# Reshaping a nanobody interface on NusB

The target is the transcription antitermination protein NusB from an alphaproteobacterium, and the binder is a nanobody. Every structure, contact and binding outcome described here was computed, and none was measured in a laboratory. Residues are numbered sequentially along each chain as shown.

Target, NusB: MVEPKKPFMRKPPPKTGDKKPGDRKANRRGAARLAAVQALYQMDIGGAGIDDTFAEFESHWIGNEVEGDQYLPAEAAFFRDIVSGVVRDQTKLDPLIDEALAKGWPLARIDAIIRAVMRAGAYELEHRKDIPARVVVSEYVDVAHAFVEKDETGMVNAVLDQIARQFRADEFTK

Starting nanobody: QVQLQESGGGLVQPGGSLRLSCAASGTFFPIPRMGWYRQAPGKERELVASITIARRAKYAESVEGRFTISRDNVKNTLYLQMNSLKPEDTAMYYCRDDFEGSWGQGTQVTVSS

The predicted pose of the binder on its target:
């Protein structure tokens, strides 16, 4: 199976795969994270408001229901939580991301898609303690692979790992 | 439902230049990965250049240094600037959404003296 881990918004829209319980549940959460990153990117470069962005993404989700893989209310709520949480918390999160970036690489100079991934990952690390930090970091590195190449995904990994250690020090002790 | 429309092909002398464009429609978000491909008569379609949404570009060895791929993520448009054209560059050129696999219909480039 699958996956055609690929589609675009509908796949955040929502999605057939394998690691944890072998599949599809991981794909649905991954699709929601991918969708959240795309939404944040579009708001950043296109100036769209959050309500219009939600309407557009949810229209694609509902209207493009994938056979055998319905987008459940929980996945839509997860998408909305990430997007609205980043918007709400950005003034707190951005300085932490800036501190984790290498000197000479301010957040404003990073490509907007990479910035969106880092913001979404940082928010989830702060707010979703129900998900292990190493899983969150790995999931956002995987999302970044849809958009960018290895050296940029390495940057995402390094930044989010540092932020994870700040928000969740107890997950990193023995 | 992404639709891709190429333009800018034509007849040009060796050493000349052309700029191809590909307009993407039917999508709200910029396509994560896009590419230019070409197919000469009797040959298989081959990658010419690809580019990510973060504008990281890759080129086939045969065109590196002569061709430049770029994109405008606000207009959702892909470009290929082709300089120092050679007869070997003669082909139908296709725009592709490398994320979902959609193809344009192609634009002909002919390099002939």
């Amino acid at each position: 199976m699958v996956e055609p881990k690929k589609p675009f918004m509908r796949k955040p829209p929502p999605k057939t795969g394998d690691k944890k319980p072998g599949d599809r549940k991981a794909n649905r959460r991954g699709a929601a994270r991918l969708a959240a990153v795309q939404a944040l990117y579009q708001m950043d470069i296109g100036g769209a408001g959050i309500d219009d962005t939600f309407a557009e993404f949810e229209s694609h989700w509902i209207g493009n229901e994938v056979e055998g893989d319905q987008y459940l209310p929980a996945e839509a709520a997860f998408f909305r939580d990430i997007v609205s949480g980043v918007v709400r918390d950005q003034t707190k999160l951005d300085p932490l991301i800036d501190e984790a970036l290498a000197k000479g690489w301010p957040l404003a100079r990073i490509d907007a898609i990479i910035r969106a991934v880092m913001r979404a990952g940082a928010y989830e690390l702060e707010h979703r303690k129900d998900i292990p930090a190493r899983v969150v970091v790995s999931e956002y590195v995987d999302v970044a692979h849809a958009f960018v190449e290895k050296d940029e995904t390495g940057m995402v990994n390094a930044v989010l790992d540092q932020i994870a250690r700040q928000f969740r020090a107890d997950e990193f002790t023995k | 439902q992404v639709q891709l429309q190429e333009s800018g092909g034509g007849l040009v002398q060796p050493g000349g230049s052309l700029r191809l464009s590909c307009a993407a429609s039917g999508t709200f978000f910029p396509i994560p990965r896009m590419g230019w491909y070409r197919q000469a008569p009797g040959k298989e379609r081959e990658l010419v250049a690809s580019i990510t949404i973060a504008r990281r570009a890759k080129y086939a060895e045969s065109v590196e240094g002569r061709f430049t791929i770029s994109r405008d993520n606000v207009k959702n448009t892909l470009y290929l600037q082709m300089n120092s054209l050679k007869p070997e560059d003669t082909a139908m050129y296709y725009c592709r959404d490398d994320f979902e696999g959609s193809w344009g219909q192609g634009t002909q480039v002919t390099v002939s003296s």

## CDR1 and CDR3: positions 29 and 99

The first mutant carried two edits, F29Y in CDR1 and F99Q in CDR3. In the starting design, neither phenylalanine could be placed with confidence against the target, so their original contacts are unknown. Predicted binding was improved, and the double mutant became the incumbent. Y29 now packed against the target's Q38 and F57, while Q99 made only slight contact with the target's A146. Tyrosine keeps an aromatic ring and adds a polar hydroxyl, which may suit a surface offering both a glutamine and a phenylalanine. Because the edits came together, neither can be credited alone.

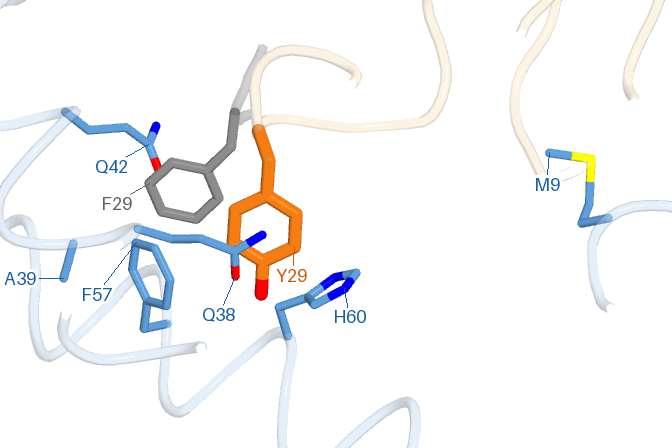
F29Y in close-up, with the old side chain gray, the new one orange and target residues, including Q38 and F57, blue. Throughout, dashed lines are the polar contacts of just the one model drawn; some don't hold up in repeat predictions, and the text doesn't count them.

## CDR2 arginines and CDR1 aromatics

The next mutant combined R55Y in CDR2 with D97N in CDR3. In the incumbent, R55 formed a salt bridge with the target's D111, in a loop, whereas D97 had no steady contact with the target. Predicted binding was sharply reduced, and the incumbent stood. Neither new residue could be placed reliably. Tyrosine has no positive charge with which to answer D111, a likely part of the loss, though the contribution of D97N was not separated.

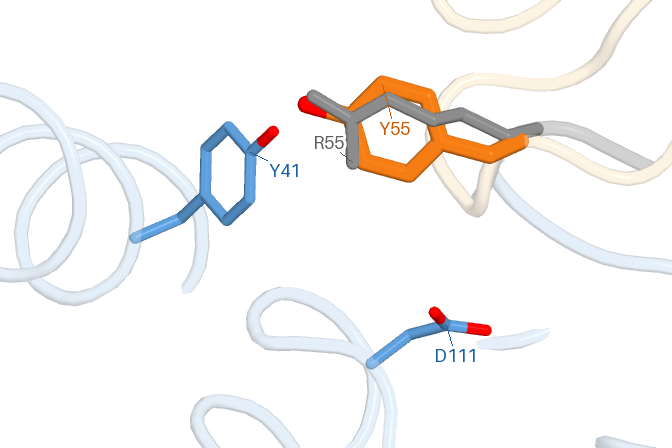
R55Y in close-up, with the target's Y41 and D111.

Y29F and R56Y were then made together. Y29 packed on Q38 and F57 of the target, and R56, in CDR2, formed salt bridges with the target's acidic D151 and E152. The double mutant fared far worse in the predictions, so the incumbent was kept. No dependable contacts could be read for F29 or Y56. Losing the arginine's charge beside two acids probably hurt, but the pair leaves open how much the missing tyrosine hydroxyl mattered.

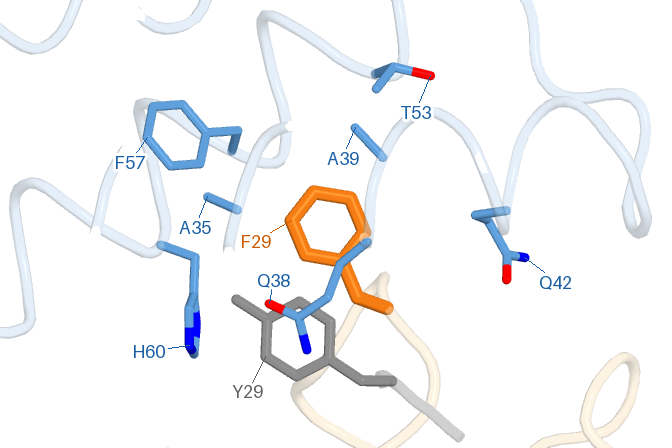
Y29F in close-up, with target residues including Q38, F57 and H60.

F28G tested the neighboring CDR1 position by itself. F28 lay against Q42, E56, F57 and H60 of the target, and its backbone hydrogen bonded to Q42. Predicted binding was reduced, and the edit was not carried forward. The model gave no trustworthy placement for G28. Glycine has no side chain to cover this partly aromatic patch, which is the likeliest reason for the drop.

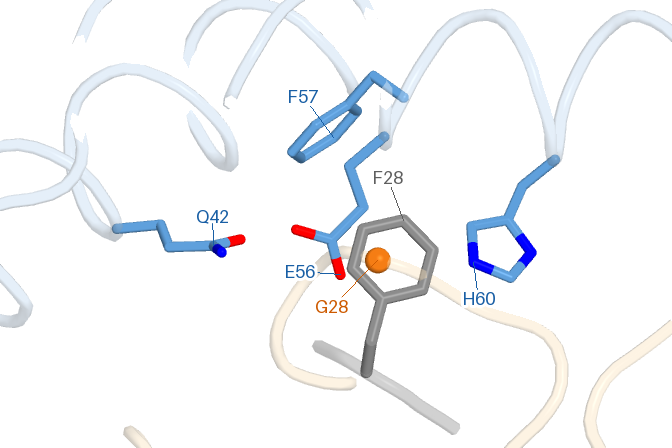
F28G in close-up, with the target's Q42, E56, F57 and H60.

The following mutant paired R56F with Q99T. R56 still held its salt bridges to D151 and E152, and Q99 still made its slight contact with A146. Predicted binding was reduced, leaving the incumbent in place. Neither replacement settled into a reliable position. Phenylalanine, like tyrosine before it, cannot pair with the target's acids, so the loss of charge at position 56 is a reasonable suspect; the effect of Q99T remains unresolved.

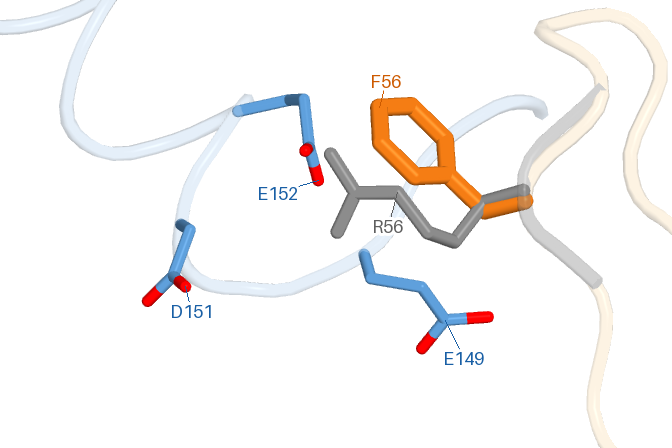
R56F in close-up, with the target's E149, D151 and E152.

## The CDR1 loop, positions 26 to 33

Y29I exchanged the aromatic residue that packed on Q38 and F57 for a branched aliphatic one. The computed outcome was a sharp reduction in binding, and Y29 was retained. I29 could not be confidently positioned, so there were no contacts from which to explain the size of the fall.

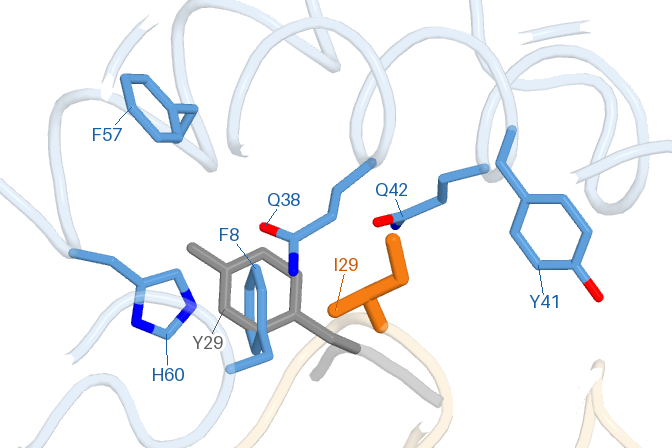
Y29I in close-up, with target residues including F8, Q38, Q42 and F57.

Next came P30V together with R33A, both in CDR1. P30 packed on the target's Y41. R33 did more: its side chain hydrogen bonded to the backbone of H145 and V148 and formed a salt bridge with E149. Predicted binding was sharply reduced, and neither edit was adopted. The new residues had no well-defined placement. Alanine can supply neither the charge nor the hydrogen bonds of arginine, which may account for much of the loss, although this mutant alone could not exclude a penalty from P30V.

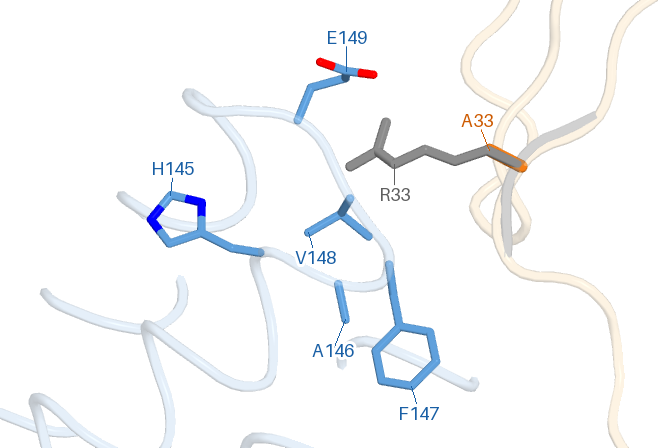
R33A laid onto the earlier design's pose, with the target's H145, V148 and E149 among the residues drawn.

F28N returned to the residue packed on Q42, E56, F57 and H60. Predicted binding was sharply reduced, so F28 stayed. N28 could not be assigned a confident position. Asparagine is small and polar, and it probably makes a poor substitute for an aromatic ring beside F57 and H60.

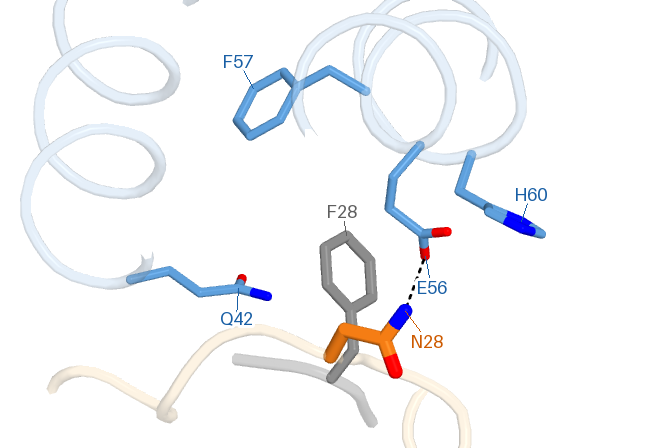
F28N in close-up, with the target's Q42, E56, F57 and H60.

In the Y29V mutant, valine replaced the tyrosine on Q38 and F57. Predicted binding was essentially unchanged, and the incumbent was kept. V29 packed on F8, Q38, Q42 and F57, so an aliphatic side chain could also find apolar partners here. That makes the poor showing of the similar isoleucine harder to explain, and the contacts do not settle it.

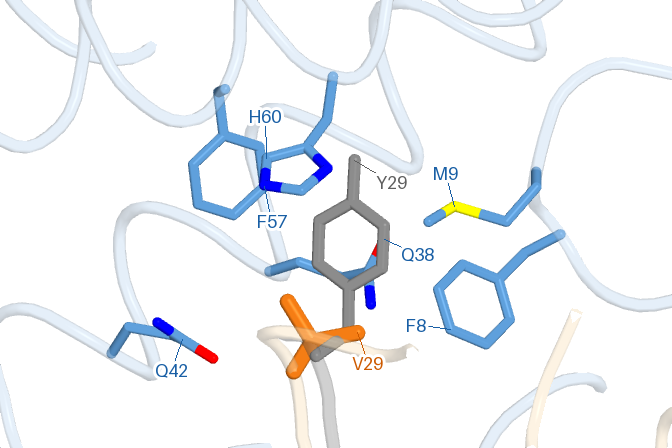
Y29V in close-up, with target residues including F8, Q38, Q42 and F57.

P30V was now tried without the R33 edit. P30 packed on Y41 in the incumbent. This time predicted binding was greatly improved, and P30V was carried forward. The modelled pose shifted: V30 packed on Y41 and Q42, its backbone hydrogen bonded to Q42, and the side chain of R33 gained a hydrogen bond to the backbone of A146. Valine probably helps by keeping an apolar side chain while being less rigid than proline. The result also suggests that R33A was the damaging member of the earlier pair.

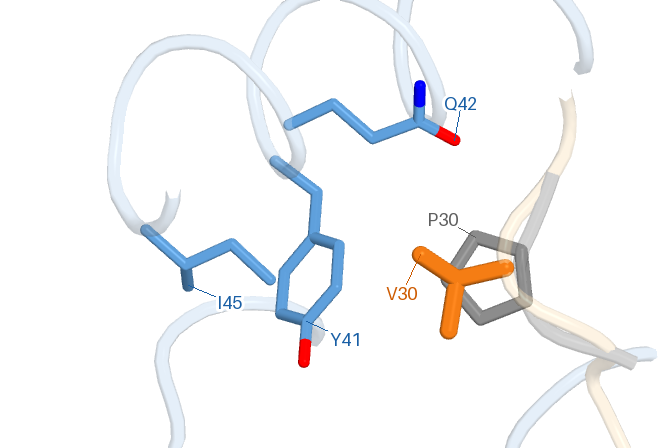
P30V in close-up, with the target's Y41, Q42 and I45.

Y29M was made on this new incumbent, where tyrosine still packed on Q38 and F57. Predicted binding was again unchanged, and the edit was not kept. The pose moved somewhat, with M29 packing on Q38, F57 and H60 and the backbone of V30 hydrogen bonding to Q38. Methionine's long, apolar side chain seems able to cover much the same surface as tyrosine.

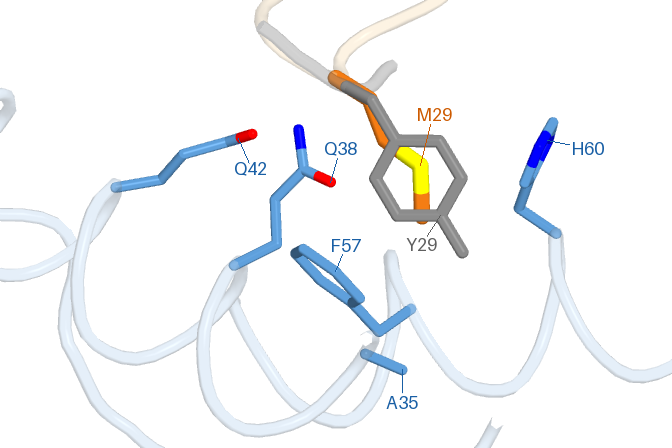
Y29M in close-up, with target residues including Q38, F57 and H60.

G26A lay near the start of CDR1, where G26 had no steady contact with the target. Predicted binding was improved, and A26 joined the incumbent. A26 made no steady contact either, so any benefit must be indirect. Elsewhere, Y29 gained packing on F8 and M9, and the backbone hydrogen bond of V30 passed from Q42 to Q38, while R33 lost its bond to the backbone of A146. These shifts accompany the gain but do not prove its cause.

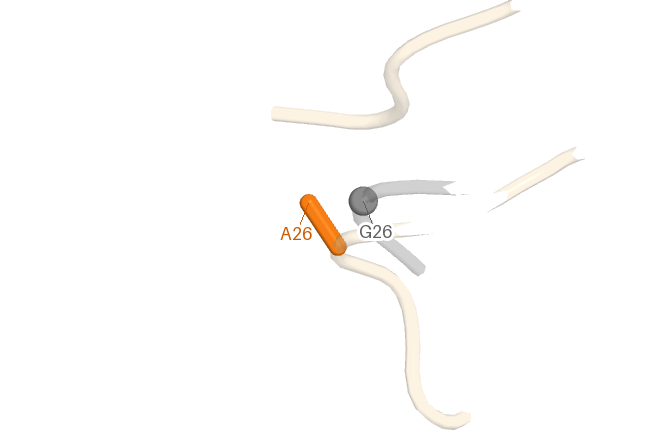
G26A in close-up, where no target residue is close enough to be drawn.

## Charge across the three loops

R56G and G101R were introduced together, in CDR2 and CDR3. R56 packed on E149 and formed salt bridges with D151 and E152, while G101 only grazed the target's P4. Predicted binding was sharply reduced, and the incumbent remained. G56 had no steady contact. R101 formed a salt bridge with the target's E3 but also sat near the like-charged K6, and N73, a framework residue, lost its packing on Y41. The new salt bridge evidently did not offset the other changes in the prediction; removing R56's charge is one probable cost, but the edits were not separated.

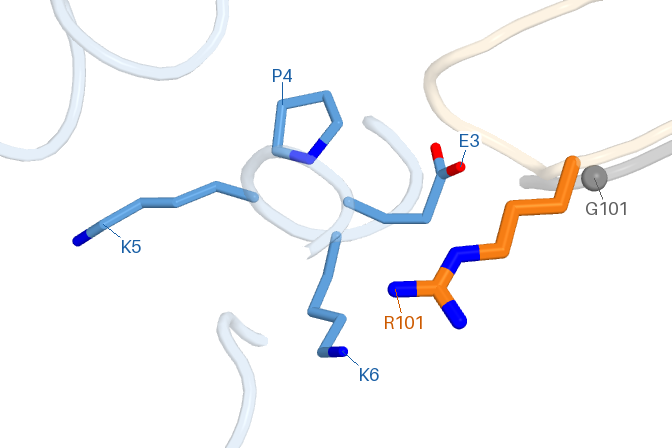
G101R in close-up, with the target's E3, P4, K5 and K6.

F28K and V30K placed two lysines in CDR1. F28 packed on E56, F57 and H60, with its backbone bonded to Q42; V30 packed on Y41 and Q42, with its backbone bonded to Q38. The predictions again showed a sharp reduction, and both original residues stayed. Neither lysine had a dependable placement. Long, charged side chains are likely to be poor replacements for apolar ones on this surface, though the share of each edit is unknown.

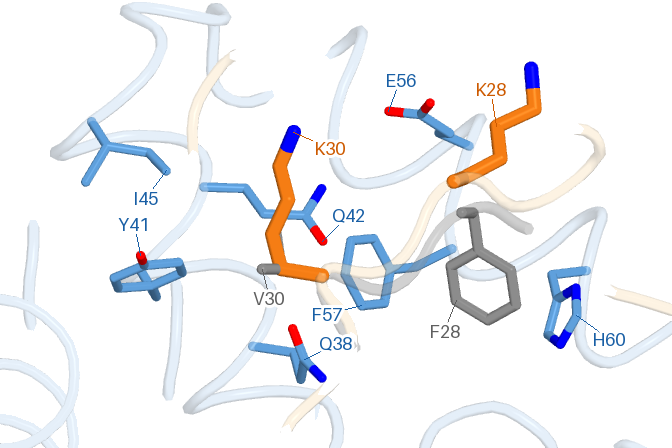
F28K and V30K in close-up, with target residues including Q38, Y41, Q42 and F57.

R56D reversed the charge of the arginine that packed on E149 and bridged D151 and E152. Predicted binding was reduced, and R56 was retained. D56 still packed on E149, but its negative charge now lay close to those of E149 and E152. Repulsion between like charges is the probable reason, even though the backbone of V30 gained a hydrogen bond to Q42.

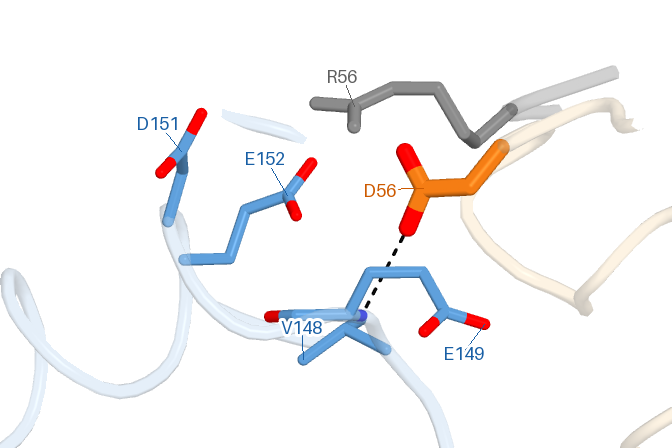
R56D in close-up, with the target's V148, E149, D151 and E152.

## The final design

The best design was the one reached with G26A. It carries four changes from the start, G26A, F29Y, P30V and F99Q, and its predicted binding is greatly improved over the starting nanobody.

Final nanobody: QVQLQESGGGLVQPGGSLRLSCAASATFYVIPRMGWYRQAPGKERELVASITIARRAKYAESVEGRFTISRDNVKNTLYLQMNSLKPEDTAMYYCRDDQEGSWGQGTQVTVSS

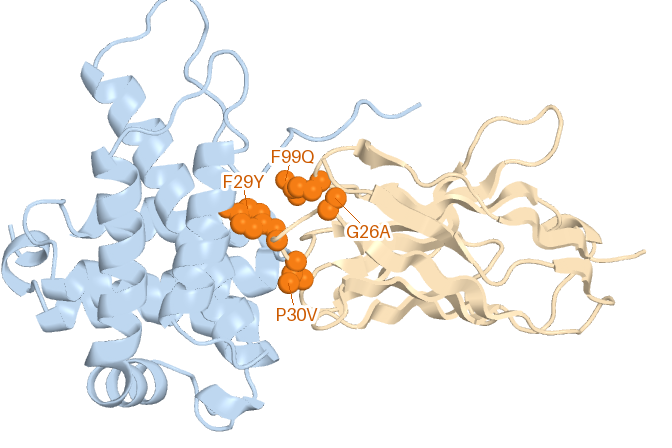
The whole final complex, with NusB pale blue, the nanobody pale orange and the changed side chains as orange spheres.

## What this target wants from a binder

The predictions favor an apolar CDR1 surface against the target's helices. Position 28 calls for an aromatic side chain over E56, F57 and H60: glycine and asparagine each lowered predicted binding alone, and lysine did so alongside V30K. Position 30 favors valine over proline against Y41 and Q42, while lysine there is suspect but was never isolated. Position 29 is more tolerant. Tyrosine, valine and methionine performed about equally, yet isoleucine did not, so apolar character alone is no guarantee.

Around this patch, the predictions favor arginines facing the target's acids. R56 answers D151 and E152, and every replacement tried was unfavorable: aspartate by itself, and tyrosine, phenylalanine and glycine in company with other edits. R55 opposite D111 and R33 beside E149 also appear worth keeping, with the case for R33 strengthened by the success of P30V without R33A. Negative charge at position 56 is best avoided, and an added arginine at position 101 is doubtful so close to K6.

Other modelled contacts, including I53 on Y41, I113 and F147, E100 at P7 and F8, and W103 on M1, were never tested by an edit. Position 99 remains uncertain because it changed only in pairs. Finally, G26A is a reminder that a residue without target contacts can still alter the predicted outcome.